The target is a glycosyltransferase subfamily 4-like N-terminal domain-containing protein from Bacteroides xylanisolvens, possibly just one domain of it.

Target sequence: MNILFLMKYYSLGGVEMVTNVLASRFLDNGCRVSIVSFIEPSNEILCRKDSRIIYYLLSGFNTSKKNIDQLRNILIEEKIDIVINQWGLPYVPIYVLKKASKGLSLKNIFSSS

The starting binder has 70 residues: PSREERARELLSIMSKKGKTKEEAIAAAKKYKDLSPDAIMEAADAFLAAQGITDVDEIEKFIDSVKKATQ

Predicted structure:
């Protein structure tokens, strides 16, 4: 099962800690895990993440064609089955994901943590 | 005011309860000199403040903001 966490940013914080714990748990259960953020990650989180996580950076917190195309390419390349939105109120990410996932068969799960 | 201050102003406006989608779009248009990122931060705050969770409503609203701020 191939899982993608879609986030606004990936830096030190409560949401990122929960995401790292969940990602490691999925990895330990034989899943593949990708993390995608819209905003530049901190160097510290990149050093501390589980090395099995595949990380991608999009091109800012916006709804540009570039962002949509980048996310679509990731969804296809990583054969994503499930997307988890890990930003508390993930409205712009929902828009980008809806456009990027058009015609793809995947599940979208929203998280408030 | 700096661009940073203007972005915070728009975010504050968009975070107020009881704003209509039309009011939010009009507000975004007044700040169309801001970056796409800053405008989308504000659009996101509006949707959150009004409790809009329907995916089709979110899509329509964001499309309207994009059109108004081109």
């Amino acid at each position: 099962m191939n899982i993608l966490f879609l986030m606004k940013y990936y830096s030190l914080g409560g949401v990122e800690m929960v995401t790292n714990v969940l990602a490691s748990r999925f990895l330990d259960n034989g899943c593949r895990v990708s993390i995608v953020s819209f905003i530049e990650p901190s160097n510290e989180i990149l050093c501390r993440k589980d090395s099995r996580i595949i990380y991608y950076l999009l091109s800012g917190f916006n709804t540009s064609k570039k962002n949509i195309d980048q996310l679509r390419n990731i969804l296809i390349e990583e054969k994503i089955d499930i997307v988890i939105n890990q930003w508390g109120l993930p409205y712009v990410p929902i828009y980008v994901l809806k456009k990027a996932s058009k015609g793809l068969s995947l599940k979208n799960i929203f998280s408030s943590s | 005011p700096s661009r940073e201050e203007r972005a915070r102003e728009l975010l504050s406006i968009m975070s107020k309860k009881g704003k209509t989608k039309e009011e939010a779009i009009a507000a975004a248009k007044k700040y169309k000199d801001l970056s796409p990122d800053a405008i989308m931060e504000a659009a996101d705050a509006f949707l959150a403040a009004q409790g809009i969770t329907d995916v089709d409503e979110i899509e329509k609203f964001i499309d309207s903001v994009k059109k108004a701020t081109q």

The site combines a helical stretch of the target, including Y91, V92, I94, Y95, K98 and K99, with nearby loops carrying K8 and G60 through T63. The binder meets it with its third and fourth helices. Every structure here is computed, and every effect comes from a model's assessment of the interface, with nothing measured. Each candidate is compared with the baseline, the best design so far, and mutation positions always refer to the binder.

## Candidate 1

Summary for D to E at position 44, A to E at 48 and K to E at 66: a large predicted setback. The model cannot place this binder confidently. In the baseline, binder D44 hydrogen bonds to the target backbone at Y91 and V92, K66 bonds to target T63, and A48 grazes target Y91. Glutamate may be too long at 44, though any of the mutations could contribute.

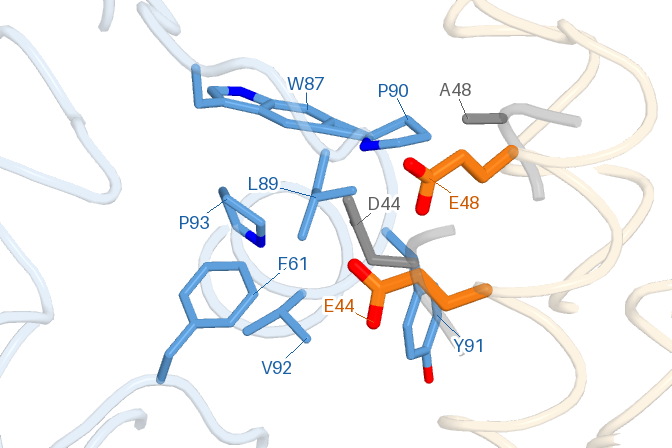
D to E at 44 and A to E at 48 near target F61, Y91 and V92, with old side chains gray, new ones orange and target residues blue. In every panel, a dashed line is a polar contact in that particular model; the text follows the consensus of the predictions, so the two can differ.

## Candidate 2

Changing M to T at position 40, D to V at 44 and E to W at 59 makes predicted binding much weaker. No reliable pose emerges. Binder M40 normally lies against target N62, T63 and V92, while E59 forms salt bridges with target K98 and K99. Threonine has less reach, tryptophan has no charge, and valine's side chain cannot hydrogen bond.

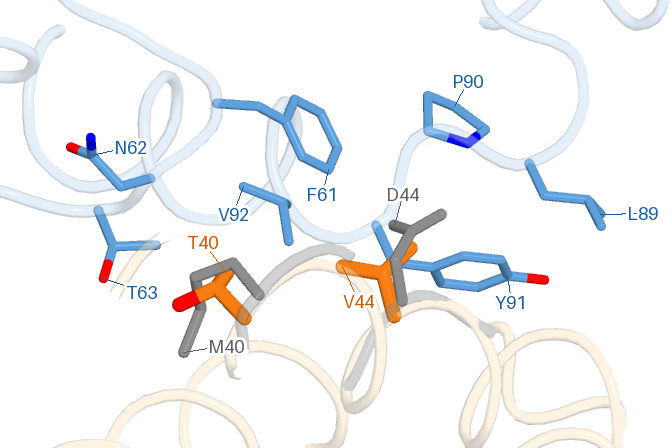
D to V at 44 and M to T at 40, overlaid on the baseline pose near target F61, T63 and V92.

## Candidate 3

Against the baseline, D to T at position 44, D to Y at 56 and I to W at 62 likely lose heavily on binding. The docking becomes uncertain. Besides altering 44, this removes the acid that pairs with target K98 and puts a bulky ring where isoleucine fits against target V92 and Y95.

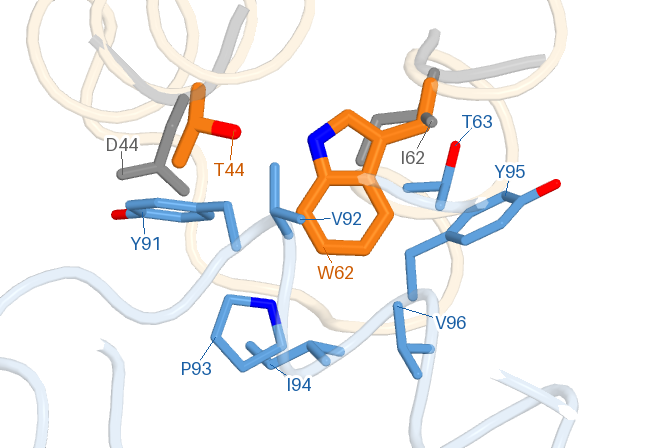
D to T at 44 and I to W at 62, overlaid on the baseline pose near target Y91, V92 and Y95.

## Candidate 4

Here is the call for E to W at position 41 with L to R at 47: predicted binding is sharply down. Binder E41 pairs with target K8 and rests on target F61, and L47 lies against target Y91. Losing a salt bridge and charging a hydrophobic contact could each hurt, but there is no dependable pose to check.

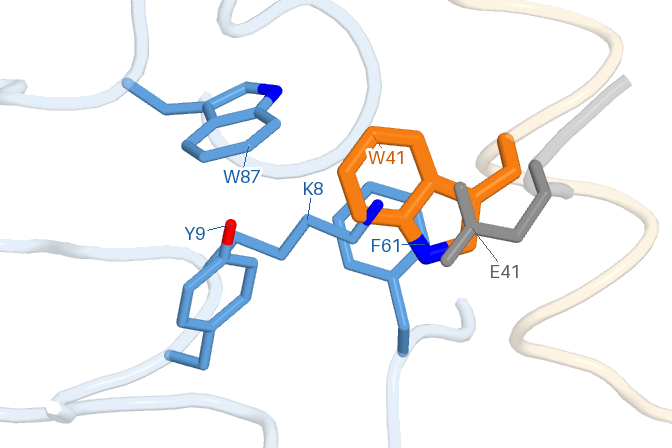
E to W at 41, overlaid on the baseline pose near target K8, Y9 and F61.

## Candidate 5

In the model, the variant with A to V at position 48 and I to F at 52 looks like a much worse binder than the baseline. It has no convincing placement. Both original residues only brush target Y91, so their contacts do little to explain the loss.

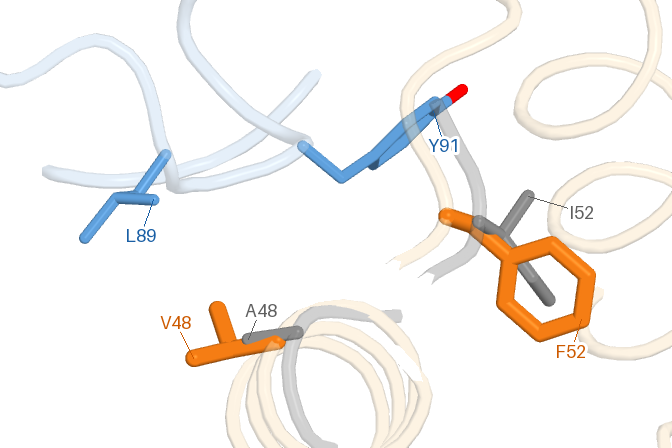
A to V at 48 and I to F at 52 beside target L89 and Y91.

## Candidate 6

Swapping M to Q at position 40, A to W at 48 and D to Y at 63 in the binder is expected to lower affinity for the target greatly. The pose is unresolved. Glutamine brings a polar group toward target V92, tryptophan adds bulk near target Y91, and tyrosine replaces an acid that hydrogen bonds to target Y95.

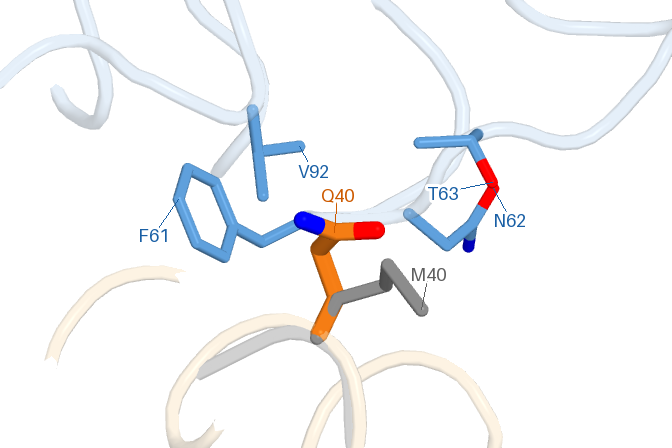
M to Q at 40, overlaid on the baseline pose near target N62, T63 and V92.

## Candidate 7

Summary for D to E at position 37 and E to N at 41: a predicted setback. Binder D37 hydrogen bonds to target N62 and the backbone of target F61. A longer acid may fit that loop less well, and asparagine cannot keep the salt bridge to target K8. The modelled pose is too uncertain to confirm either idea.

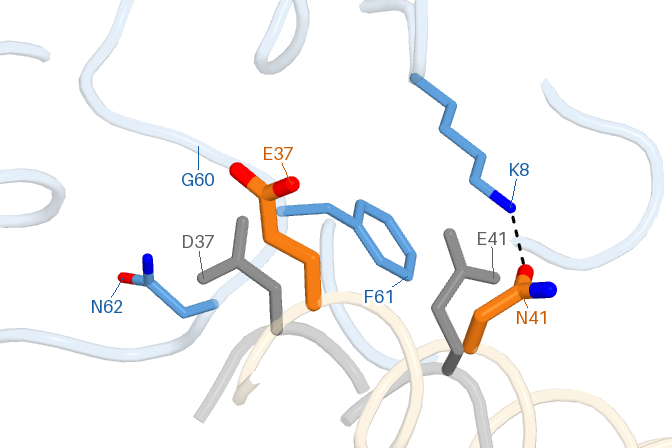
D to E at 37 and E to N at 41 beside target K8, F61 and N62.

## Candidate 8

Changing D to S at position 37 and L to M at 47 makes predicted binding much stronger. Serine keeps the hydrogen bond to target N62 but gives up target G60 and F61. Methionine lies against target Y91, as leucine did, and binder I58 gains contact with target I94. Flexible methionine may let the helices settle better, though the contacts do not fully explain the gain. Both mutations enter the baseline.

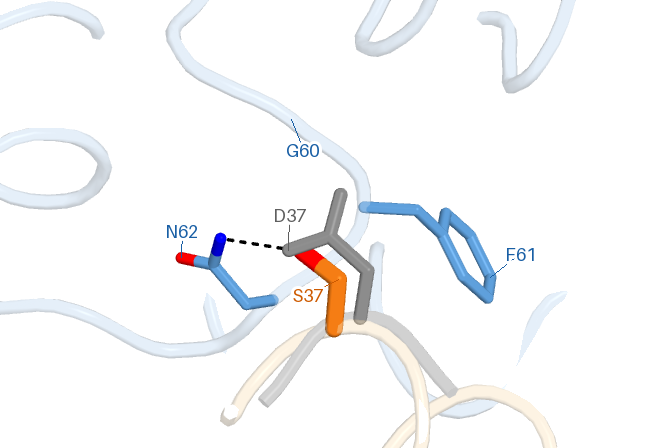
D to S at 37 beside target G60, F61 and N62.

## Candidate 9

Against the baseline, P to A at position 36, G to I at 51 and I to V at 58 likely lose by a wide margin on binding. The model finds no trustworthy arrangement. Binder P36 and G51 hardly reach the target, but proline and glycine often shape a backbone. Valine also shortens the side chain touching target Y91 and I94.

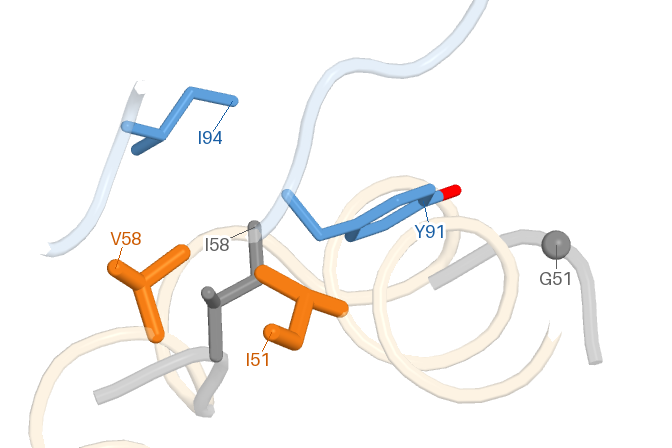
I to V at 58 and G to I at 51, overlaid on the baseline pose near target Y91 and I94.

## Candidate 10

Here is the call for P to D at position 36, D to L at 44 and K to S at 66: predicted binding is far down. The binder docks differently, with L44 against target L22, F26 and I84, and D36 making a backbone hydrogen bond with target S111. Binder S66 has no lasting partner. Losing the hydrogen bonds from 44 and 66 plausibly helps release the original pose.

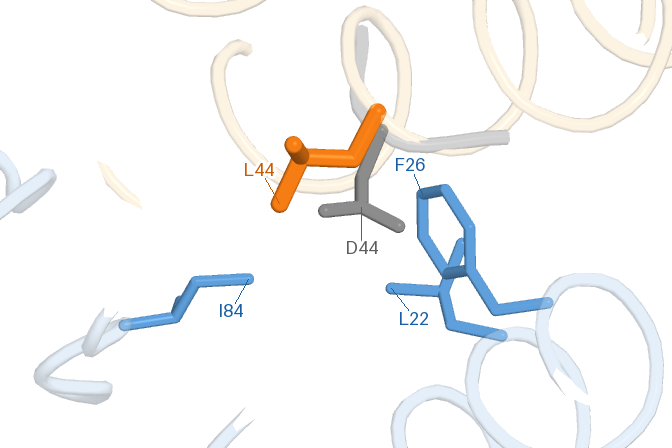
D to L at 44, with the binders superimposed, beside target L22, F26 and I84.

## Candidate 11

The variant with D to V at position 44 and E to R at 59 looks like a far worse binder than the baseline in the prediction. Its placement is unreliable. Valine again removes the side-chain bonds to the target backbone, while arginine points a positive charge toward target K98 and K99, where repulsion is likely.

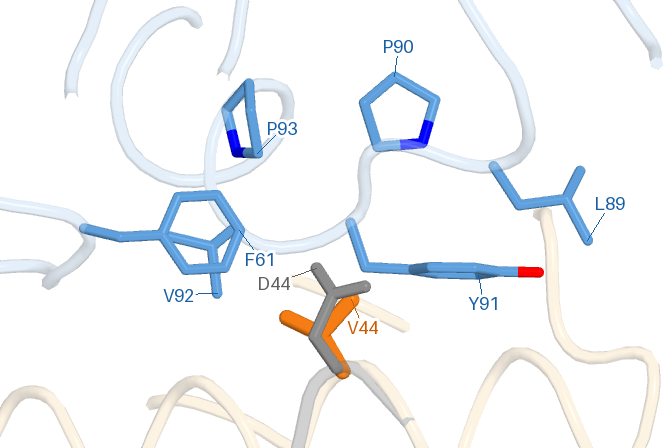
D to V at 44, overlaid on the baseline pose near target F61, Y91 and V92.

## Candidate 12

Putting S to D at position 37, A to K at 48 and K to N at 66 in the binder is expected to raise affinity for the target. Aspartate recovers contact with target G60 and F61, including the backbone hydrogen bond. Binder K48 only skims target Y91, and N66 keeps a hydrogen bond to target T63, while binder D63 loses its packing against target Y95.

The restored loop contacts may help, which would suggest that methionine drove the gain in candidate 8, but neither is tested alone. This becomes the baseline, with M47 retained.

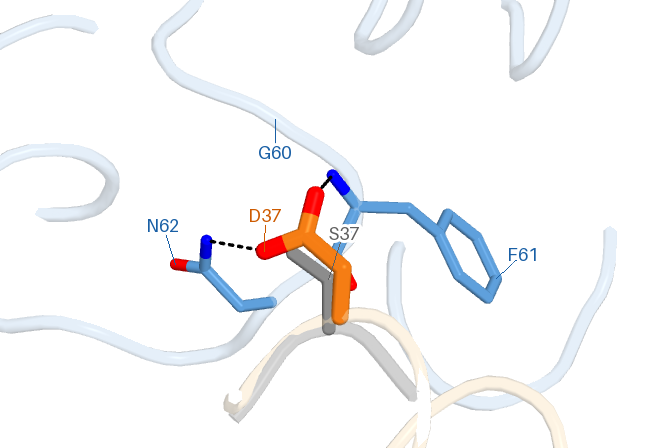
S to D at 37 beside target G60, F61 and N62.

## Candidate 13

Summary for M to F at position 40 and M to W at 47: a major predicted setback. No clear pose survives. The binder's methionines fit against target N62, T63 and V92 on one side and Y91 on the other. Rigid rings remain hydrophobic but may be too bulky for these spaces.

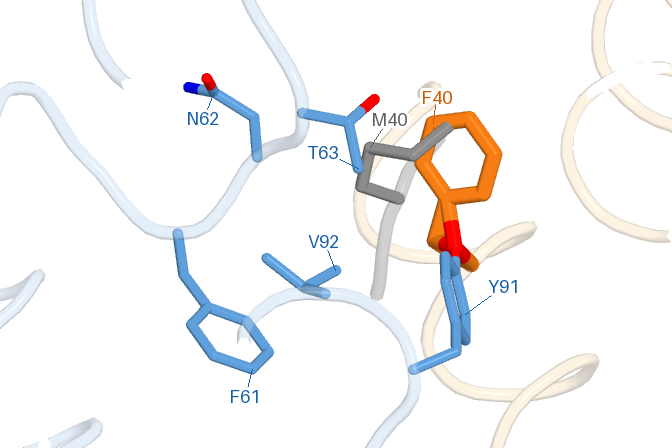
M to F at 40 beside target N62, T63 and V92.

## Candidate 14

Changing M to L at position 40 and D to L at 44 makes predicted binding far weaker. The model cannot settle on a pose. Binder D44 sits among target F61, P90, Y91 and V92, surroundings that might seem to suit leucine. Yet the target backbone there offers hydrogen bonds that leucine cannot accept with its side chain.

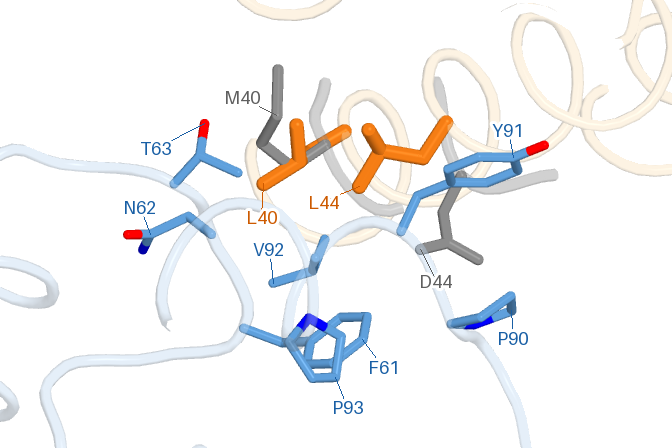
D to L at 44 and M to L at 40 beside target F61, P90, Y91 and V92.

## Candidate 15

Against the baseline, D to L at position 37, M to L at 40 and D to L at 44 likely lose badly on binding. This extends the previous candidate by removing the acid that bonds to target F61 and N62. The docking stays uncertain, so the extra hydrophobic surface offers no apparent rescue.

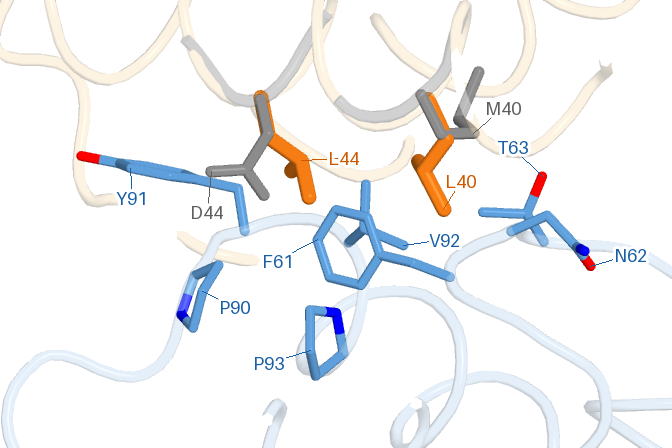
D to L at 44 and M to L at 40, overlaid on the baseline pose near target F61, Y91 and V92.

## Candidate 16

Here is the call for M to L at position 47, K to F at 48 and N to K at 66: predicted binding is steeply down. Leucine still touches target Y91, phenylalanine meets target L89 and Y91, and lysine bonds to target T63 and Y95. However, binder I52, I58 and I62 lose their packing against target Y91, I94 and T63, respectively. The local gains may come at the cost of the wider fit.

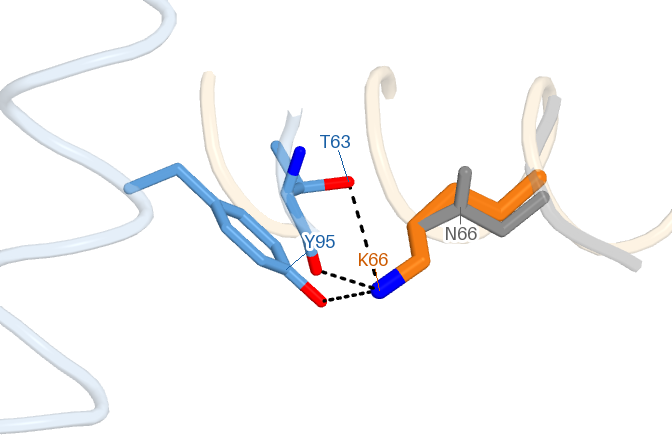
N to K at 66 beside target T63 and Y95.

## Candidate 17

In the model, the variant with E to D at position 59 and I to L at 62 looks like a worse binder than the baseline. Shorter aspartate keeps the salt bridges to target K98 and K99 but stops packing against K99. Leucine holds target V92 and Y95 but loses T63. Binder D63 gains a salt bridge to target K99 and packing on Y95, apparently too little to compensate.

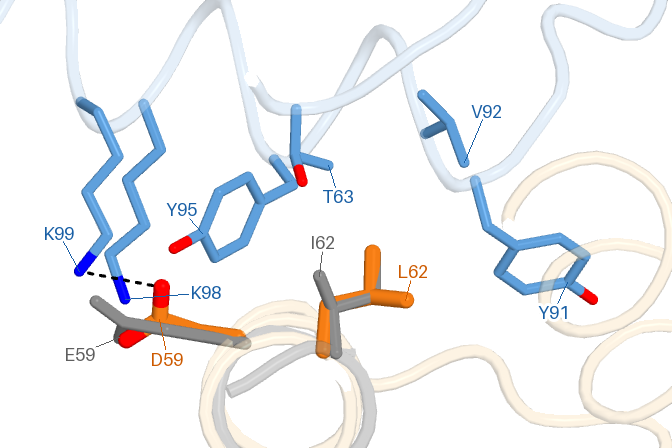
E to D at 59 and I to L at 62 beside target V92, Y95, K98 and K99.

## Candidate 18

Introducing I to E at position 52 and I to F at 58 in the binder is expected to lower affinity for the target considerably. Glutamate preserves a backbone hydrogen bond with target Y91 but loses the packing there. Phenylalanine adds target Y95 to its contacts with Y91 and I94, while binder I62 loses target V92. The larger ring may be displacing its neighbor.

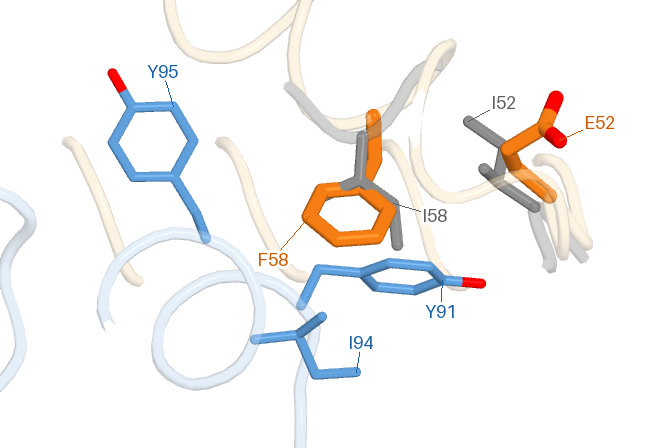
I to F at 58 and I to E at 52 beside target Y91, I94 and Y95.

## Candidate 19

Summary for D to N at position 37, M to F at 47 and K to R at 48: a large predicted setback. Asparagine keeps target N62 but loses G60 and F61, and arginine merely brushes target G88 and Y91. Phenylalanine touches target Y91, yet binder D44 and I52 stop packing there, and D44 also loses its packing on target V92. Serine gave up the same loop contacts in candidate 8, so this wider loosening seems the likelier cause.

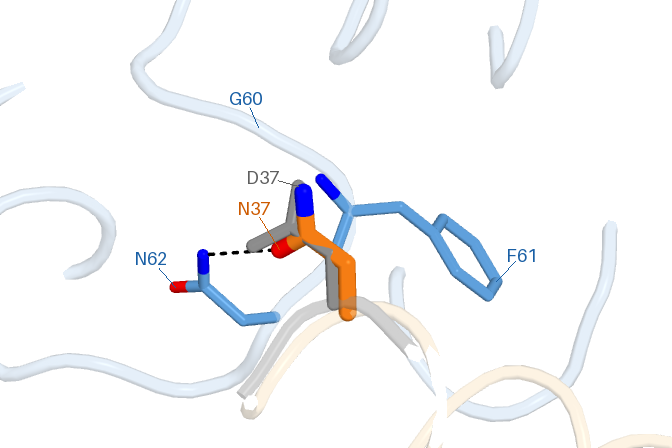
D to N at 37 beside target G60, F61 and N62.

## What the target wants

The best design is candidate 12: PSREERARELLSIMSKKGKTKEEAIAAAKKYKDLSPDAIMEAADAFMKAQGITDVDEIEKFIDSVNKATQ

It carries L to M at position 47, A to K at 48 and K to N at 66. Its interface is confidently modelled, and it is predicted to bind much better than the start.

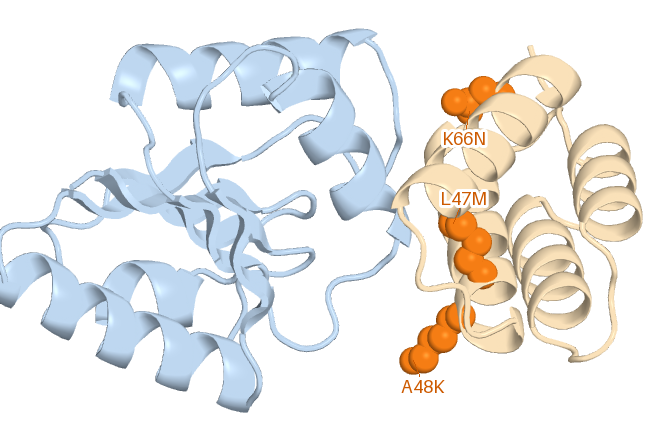
The final complex, with the target pale blue, the binder pale orange and side chains that differ from the start as orange spheres.

The predictions favor short polar side chains facing the target's backbone and loop. Binder D44 bonds to the backbone of target Y91 and V92, and every candidate replacing it fares far worse, though always alongside other mutations. At 37, aspartate or serine reaches target N62, with aspartate also engaging F61. Binder D63 and N66 supply hydrogen bonds to target Y95 and T63.

For packing, the predictions favor methionine at binder positions 40 and 47 and isoleucine at 52, 58 and 62, covering the target's Y91, V92, I94 and Y95. Acids belong opposite the target's lysines: binder E41 for K8, D56 for K98, and E59 for both K98 and K99.

The models argue against replacing those acids, making position 44 hydrophobic, or crowding the interface with aromatic rings. Since the mutations all come in groups, these preferences are inferences about a shared fit, in which a new contact can cost more than it adds.